Nanobody design against a bacterial PqqD family protein

Target, a PqqD family protein: MEFKKNVQVRKEKFGTVIFETLKEKVFVTNETGAEIIERLKEKKTPDVIVNELASLYGASKEAIANDVNCFIENMIDQEVLAR

Starting nanobody, numbered sequentially along the chain: EVQLVESGGGLVQPGGSLRLSCAASGRISSNLVFAWFRQAPGQEREFVAGIGWAGDFTLYADSVRGRFTNSRDNSKNTLYLQMNSLRAEDTAVYYCAAFRLGFNPRPLDASEADYWGQGTLVTVSS

Predicted structure:
């Protein structure tokens, strides 16, 4: 899955800003969301992202998987990510 | 709980300048992003400008880019909106809003704001 071509992301201290330039929409997320975005830009699969973040935060893979899946589905619904 | 209070609105002539303030108080945290919105009579609230917690992120609606500058006083929880080259279409009630960040991205839309100030009226008239 990839970011759509009318999408720009910019890392900030608080997290990340996502610009969708066709509909002129702006989204904001915290540092955890920024970690997900960074790995999506590196074209990692959801399973890899879940494993890396579970290790990074010392959290259960099940909890991280739920968060990552919700993030991805939201971004697809908002036309930021393409399936 | 976050409380926002705008000030600095008033009557100005076209081409004039005005500086708005938004004082934030309560449970302020670094997980907040602040924005200015405005509402003209009969219109929906529209995004004007956004600013991150550290003041290092700025975003402007196309209609105000180059004329308005938002900023933040790092020693206070206060936002400023410097409005230059004002036009009649800038007449509106200006609102300060705050968005609490989460891992799941949120749009910077009026419908998504967690906290609102009561607004300050700006009138641009000859």
């Amino acid at each position: 899955m990839e970011f759509k071509k009318n999408v720009q992301v910019r890392k900030e201290k608080f997290g990340t800003v996502i610009f969708e330039t066709l509909k002129e929409k702006v989204f904001v997320t915290n540092e955890t969301g920024a970690e997900i975005i960074e790995r999506l830009k590196e074209k990692k699969t959801p399973d890899v992202i879940v494993n890396e973040l579970a290790s990074l935060y010392g959290a259960s893979k099940e909890a991280i998987a739920n968060d990552v899946n919700c993030f991805i589905e939201n971004m697809i619904d908002q036309e930021v990510l393409a399936r | 709980e976050v409380q926002l209070v705008e000030s600095g609105g008033g009557l100005v002539q076209p081409g004039g300048s005005l500086r708005l303030s938004c004082a934030a108080s309560g449970r302020i945290s670094s997980n907040l992003v602040f924005a200015w919105f405005r509402q003209a009579p009969g219109q929906e609230r529209e995004f004007v400008a956004g600013i991150g917690w550290a003041g290092d992120f700025t975003l402007y609606a196309d209609s105000v880019r180059g004329r308005f500058t938002n900023s933040r006083d790092n020693s206070k929880n206060t936002l400023y909106l410097q409005m230059n080259s004002l036009r009649a279409e800038d007449t509106a009630v200006y609102y300060c809003a705050a968005f609490r960040l989460g891992f799941n991205p949120r749009p910077l839309d009026a419908s998504e704001a967690d906290y609102w100030g009561q607004g300050t009226l700006v009138t641009v008239s000859s």

All structures and effects on binding were computed predictions, not measurements.

1. The first candidate made Leu101Ile + Asn104Pro in CDR3 of the starting design, the initial reference. Leu101 had touched target Phe14, Val28, Thr29 and Asn30, and Asn104 had hydrogen-bonded to target Asn74. With both in place, predicted binding fell. Ile101 lost target Val28, Pro104 met target Cys70 instead of Asn74, and binder Phe103 lost its backbone hydrogen bonds. Proline may have distorted the loop while removing a polar contact.

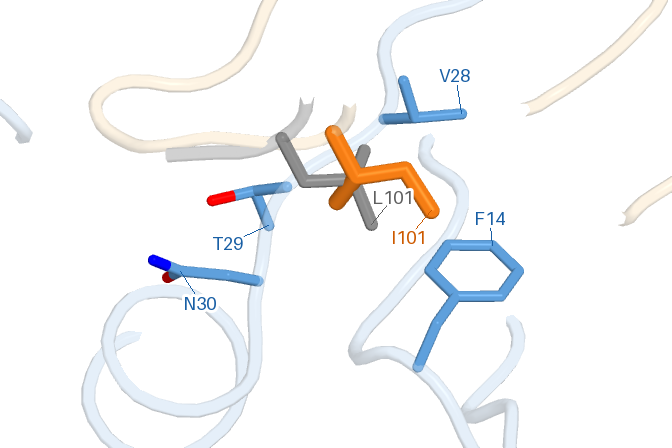
Leu101Ile near target Phe14, Val28, Thr29 and Asn30, with the old side chain gray, the new one orange and target residues blue. Here and below, any dashes link polar atoms that lie close in one sampled model; the description keeps to bonds found in a majority of the models.

2. Leu101Ile + Gly102Val + Phe103Gly changed the stretch along target Thr29 and Asn30, removing a ring that had rested on target Thr32, Asp67 and Phe71. For this combination, predicted binding was about steady, and the reference was kept. Ile101 again lost target Val28, but Val102 preserved its backbone bonds and Gly103 still bonded to target Thr29. The ring therefore seemed dispensable.

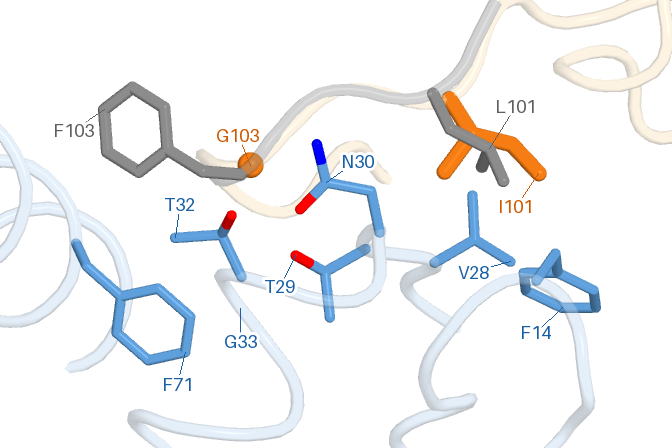
Phe103Gly and Leu101Ile near target Phe14, Thr29, Asn30 and Phe71.

3. Gly102Val + Pro105Ala replaced the glycine bonded to target Thr29 and Asn30 and the proline nestled among target Ile18, Thr29, Phe71 and Met75. For modelled binding, the pair was detrimental. Val102 lost the Thr29 bond, and Ala105 traded those packing partners for target Phe27. Alanine was probably too small for this largely hydrophobic pocket.

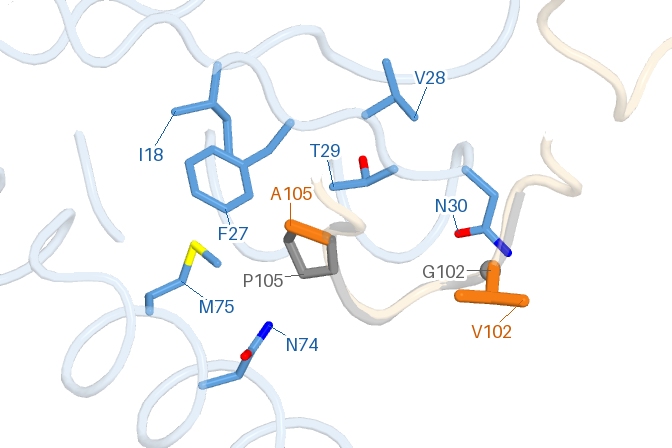
Pro105Ala and Gly102Val near target Ile18, Phe27, Thr29 and Met75.

4. Gly102Val + Phe103Gly + Leu108Ile revisited the pair beside target Thr29 and Asn30 and changed a leucine lying against target Val26 and Val28. The variant was a better predicted binder and became the reference. Ile108 kept its backbone bond to target Val26 but packed only against Val28. Isoleucine favors extended backbones and may have suited this strand pairing, although the advantage over candidate 2 could also have come from retaining Leu101.

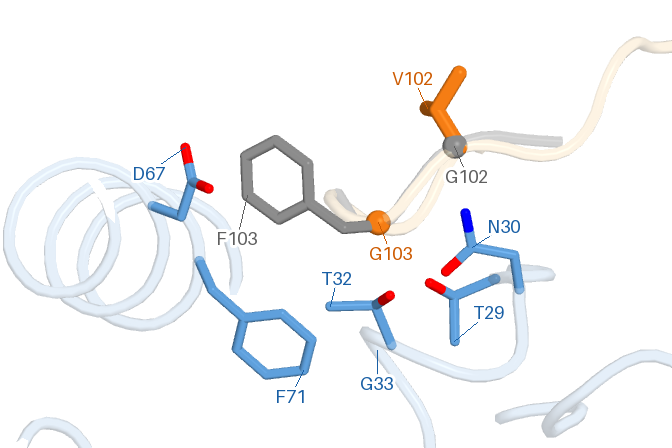
Phe103Gly and Gly102Val near target Thr29, Asn30, Asp67 and Phe71.

5. Asp56Ala + Asn104Asp removed a CDR2 negative charge near target Glu12 and added one at the contact with target Asn74. The variant was predicted to bind less strongly. Ala56 only grazed target Glu12, and Asp104 kept both its hydrogen bond and its packing, so the contacts did not explain the decline.

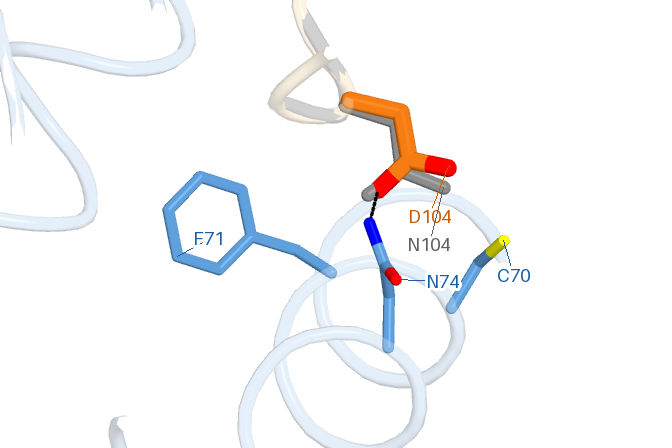
Asn104Asp near target Cys70, Phe71 and Asn74.

6. Leu101Ile + Pro105Ala altered the leucine on target Phe14 and the proline in the hydrophobic pocket. With these mutations in place, computed binding fell sharply. Ile101 lost target Phe14, Ala105 hardly reached the pocket, and binder Val102 lost its bonds to target Thr29 and Asn30. Weaker packing on either side probably loosened the backbone between them.

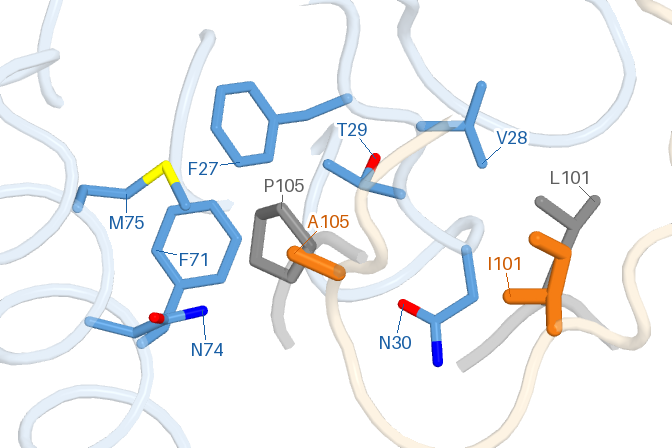
Pro105Ala and Leu101Ile near target Thr29, Asn30, Phe71 and Met75.

7. Pro107Leu + Ile108Gln + Asp109Glu replaced residues along a target strand: Pro107 had touched its Phe27, Ile108 its Val26 and Val28, and Asp109 its Lys25, by then only faintly. For this candidate, predicted binding was much lower. The nanobody shifted, with Leu107 reaching target Met75 and Gln78, and Gln108 bonding to target Val28 instead of Val26. This slip plausibly cost binder Val102 and Gly103 their backbone bonds.

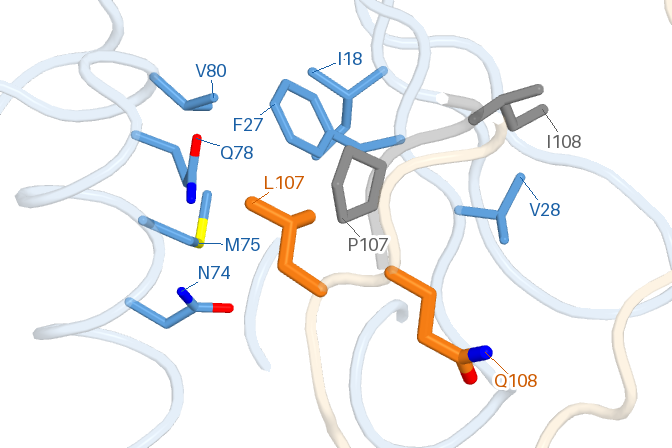
Pro107Leu and Ile108Gln near target Phe27, Val28, Met75 and Gln78, with the old binder laid onto the new pose.

8. Gly55Ser + Pro107Glu changed a CDR2 glycine without a stable contact and the proline on target Phe27. For predicted binding, the pair was beneficial, and this candidate became the reference. Ser55 met target Phe14, Glu107 lay against target Lys25 and Phe27, and binder Asp56 no longer held its charge close to target Glu12. Added packing and an acid near lysine may both have helped, though no salt bridge appeared.

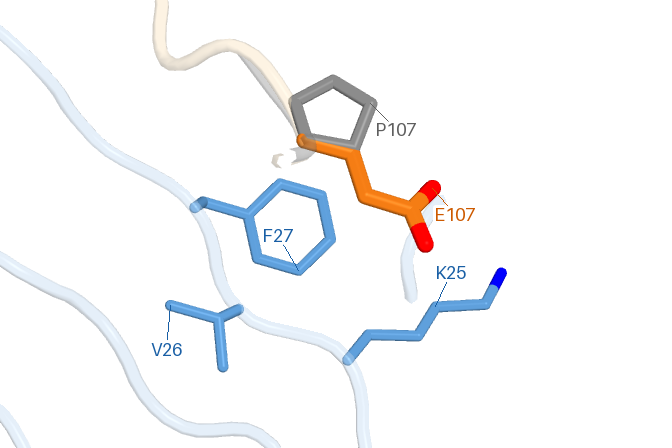
Pro107Glu near target Lys25, Val26 and Phe27.

9. Ser30Trp + Ala54Lys + Gly103Lys enlarged a residue in each CDR. Ser30 and Ala54 had brushed target Phe14 and Lys13, respectively, while the Gly103 backbone had bonded to target Thr29 and Asn30. The variant was a far worse predicted binder than the reference. It could not be placed reliably on the target, leaving crowding or repulsion from target Lys13 as guesses.

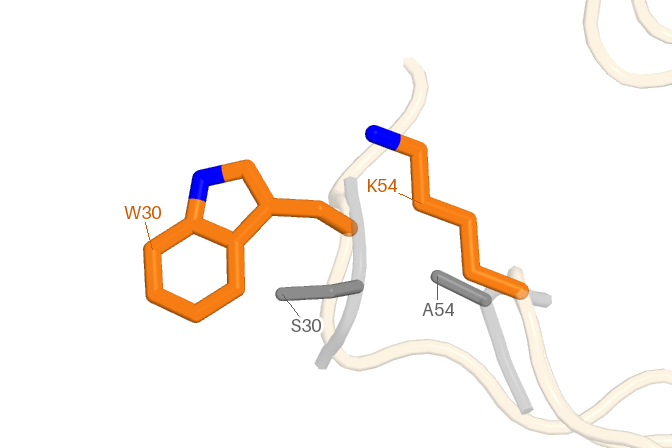
Ser30Trp and Ala54Lys laid onto the reference's pose, with no target residue near enough to draw.

10. Ala54Gly + Pro105Phe + Ile108Phe trimmed the alanine near target Lys13 and put aromatic rings in place of the pocket proline and the isoleucine on target Val28. The variant was expected to bind far less strongly. No dependable binding arrangement emerged. The rings may have been too bulky, but no single mutation could be blamed.

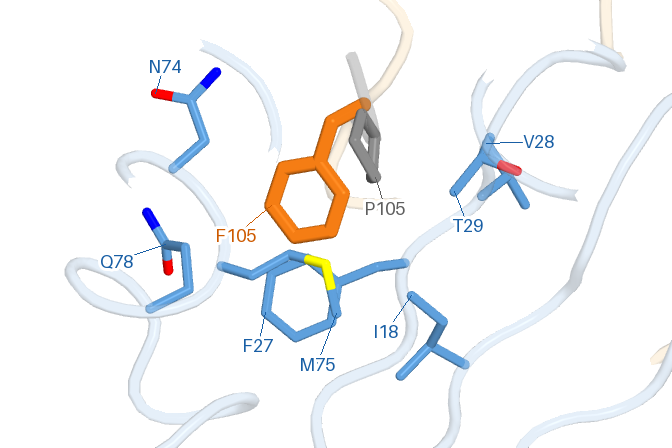
Pro105Phe with target Ile18, Phe27, Thr29 and Met75.

11. Ser30Met + Gly103Asn replaced the CDR1 serine at the edge of target Phe14 and the glycine bonded to target Thr29 and Asn30. With both in place, modelled binding dropped steeply. The nanobody sat differently, with Met30 on target Thr32, Asp67 and Phe71, and Asn103 displaced toward target Glu24 and Val26. The new methionine contacts apparently could not replace the former CDR3 arrangement.

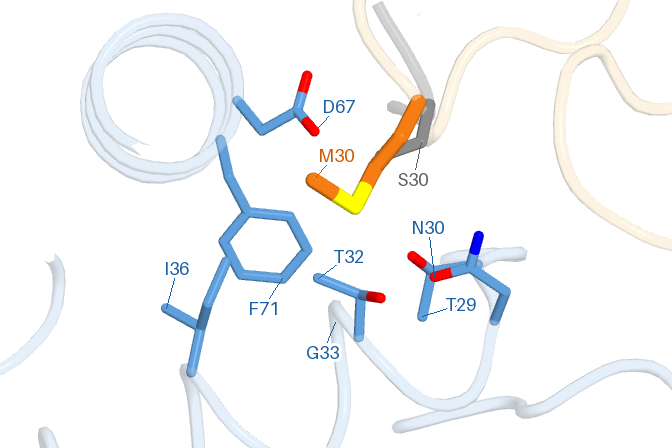
Ser30Met near target Thr32, Asp67 and Phe71, with the old binder laid onto the new pose.

12. Leu101Ile + Pro105Thr returned to the residues covering target Phe14 and filling the pocket. For this pair, computed binding was much lower. Thr105 bonded to the target Val28 backbone and touched target Phe71 and Met75, but missed Ile18 and Thr29. Binder Ile101 and Ser55 lost target Phe14, and binder Val102 lost its backbone bonds. A new hydrogen bond seemed a poor exchange for proline's shape and rigidity.

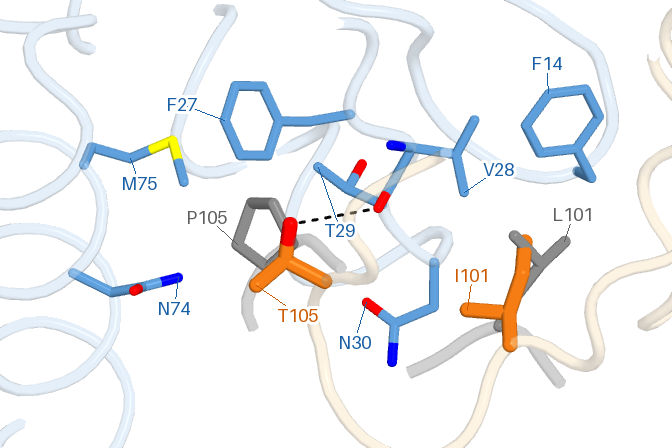
Pro105Thr and Leu101Ile near target Phe14, Val28, Thr29 and Met75.

13. Gly103Tyr + Asn104Pro + Glu107Pro changed residues that had bonded to target Thr29, Asn30 and Asn74 or leaned on target Lys25 and Phe27. For predicted binding, the set was strongly detrimental. Tyr103 gained packing and a hydrogen bond to target Asp67, but neither Pro104 nor binder Pro105 bonded to target Asn74, and Pro107 lost target Lys25. Those losses probably outweighed anything the ring added.

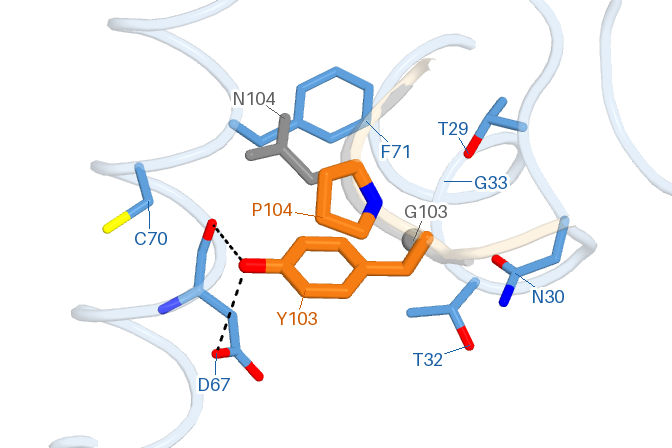
Gly103Tyr and Asn104Pro near target Thr32, Asp67, Cys70 and Phe71.

14. Leu101Ile + Asn104Tyr + Glu107Arg altered contacts with target Val28, Asn74 and Lys25, respectively. The variant was a worse predicted binder than the reference. Ile101 lost Val28, Tyr104 left Asn74, and binder Gly103 lost its backbone bonds. Arg107 kept its packing but brought positive charge beside target Lys25, which likely added repulsion.

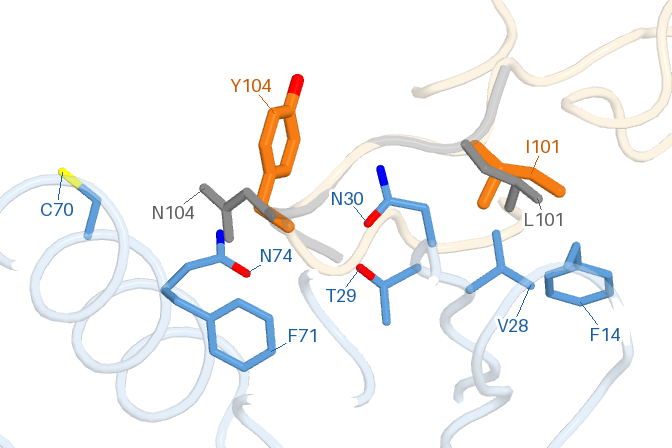
Leu101Ile and Asn104Tyr near target Phe14, Val28, Thr29 and Asn74.

15. Phe57Glu + Arg106Tyr replaced the CDR2 ring lying on target Glu12, Phe14 and Val17 and the arginine whose backbone paired with target Val28. The variant was predicted to bind much less strongly. Glu57 formed a salt bridge with target Arg10 but gave up the ring's contacts, and binder Ser55 lost target Phe14. Since Tyr106 retained the pairing, lost CDR2 packing was the likelier cause.

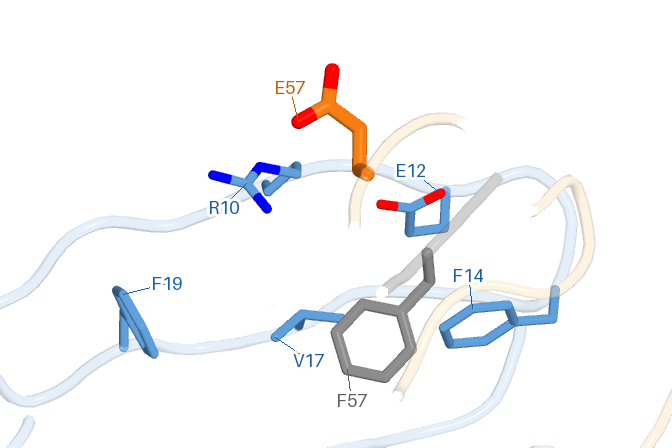
Phe57Glu near target Arg10, Glu12, Phe14 and Val17.

16. Ser30Arg + Asp56Ser + Pro105Ala changed two residues that had skimmed target Phe14 and Glu12, along with the pocket proline. With all three in place, predicted binding fell greatly. Arg30 and Ser56 made no lasting contact, Ala105 packed only against target Phe71, and binder Val33 and Leu101 lost target Phe14. As in candidates 3 and 6, an underfilled pocket was a plausible cause.

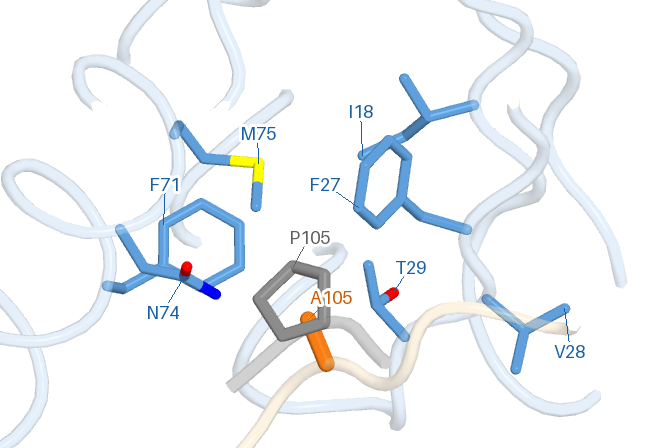
Pro105Ala near target Ile18, Thr29, Phe71 and Met75.

Candidate 8 was the best design overall, carrying Gly55Ser + Gly102Val + Phe103Gly + Pro107Glu + Leu108Ile. Its predicted binding was far better than that of the start, and its interface was modelled with confidence.

Final sequence: EVQLVESGGGLVQPGGSLRLSCAASGRISSNLVFAWFRQAPGQEREFVAGIGWASDFTLYADSVRGRFTNSRDNSKNTLYLQMNSLRAEDTAVYYCAAFRLVGNPREIDASEADYWGQGTLVTVSS

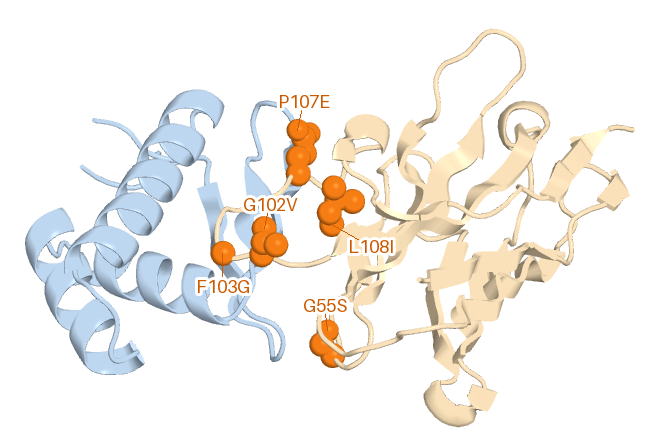
The final complex, with the target pale blue, the binder pale orange and side chains differing from the start as orange spheres.

The predictions favored a CDR3 that hydrogen-bonded to target Val26, Val28, Thr29 and Asn30 through the backbones of Val102, Gly103, Arg106 and Ile108. Around this pairing, they favored leucine at 101, asparagine at 104 facing target Asn74, and proline at 105 among target Ile18, Thr29, Phe71 and Met75. Glutamate at 107 suited target Lys25, and an aliphatic residue at 108 suited target Val28. Binder Val33, Ser55, aromatic Phe57 and Leu101 formed a second patch around target Phe14.

The predictions disfavored every candidate that replaced Asn104 or Pro105, as well as those with an acid at binder position 57, a base at 107, glutamine or phenylalanine at 108, or a large residue at 30. Because mutations always came in groups, these preferences remained inferences. New contacts generally did not pay when the backbone pairing or hydrophobic packing was lost.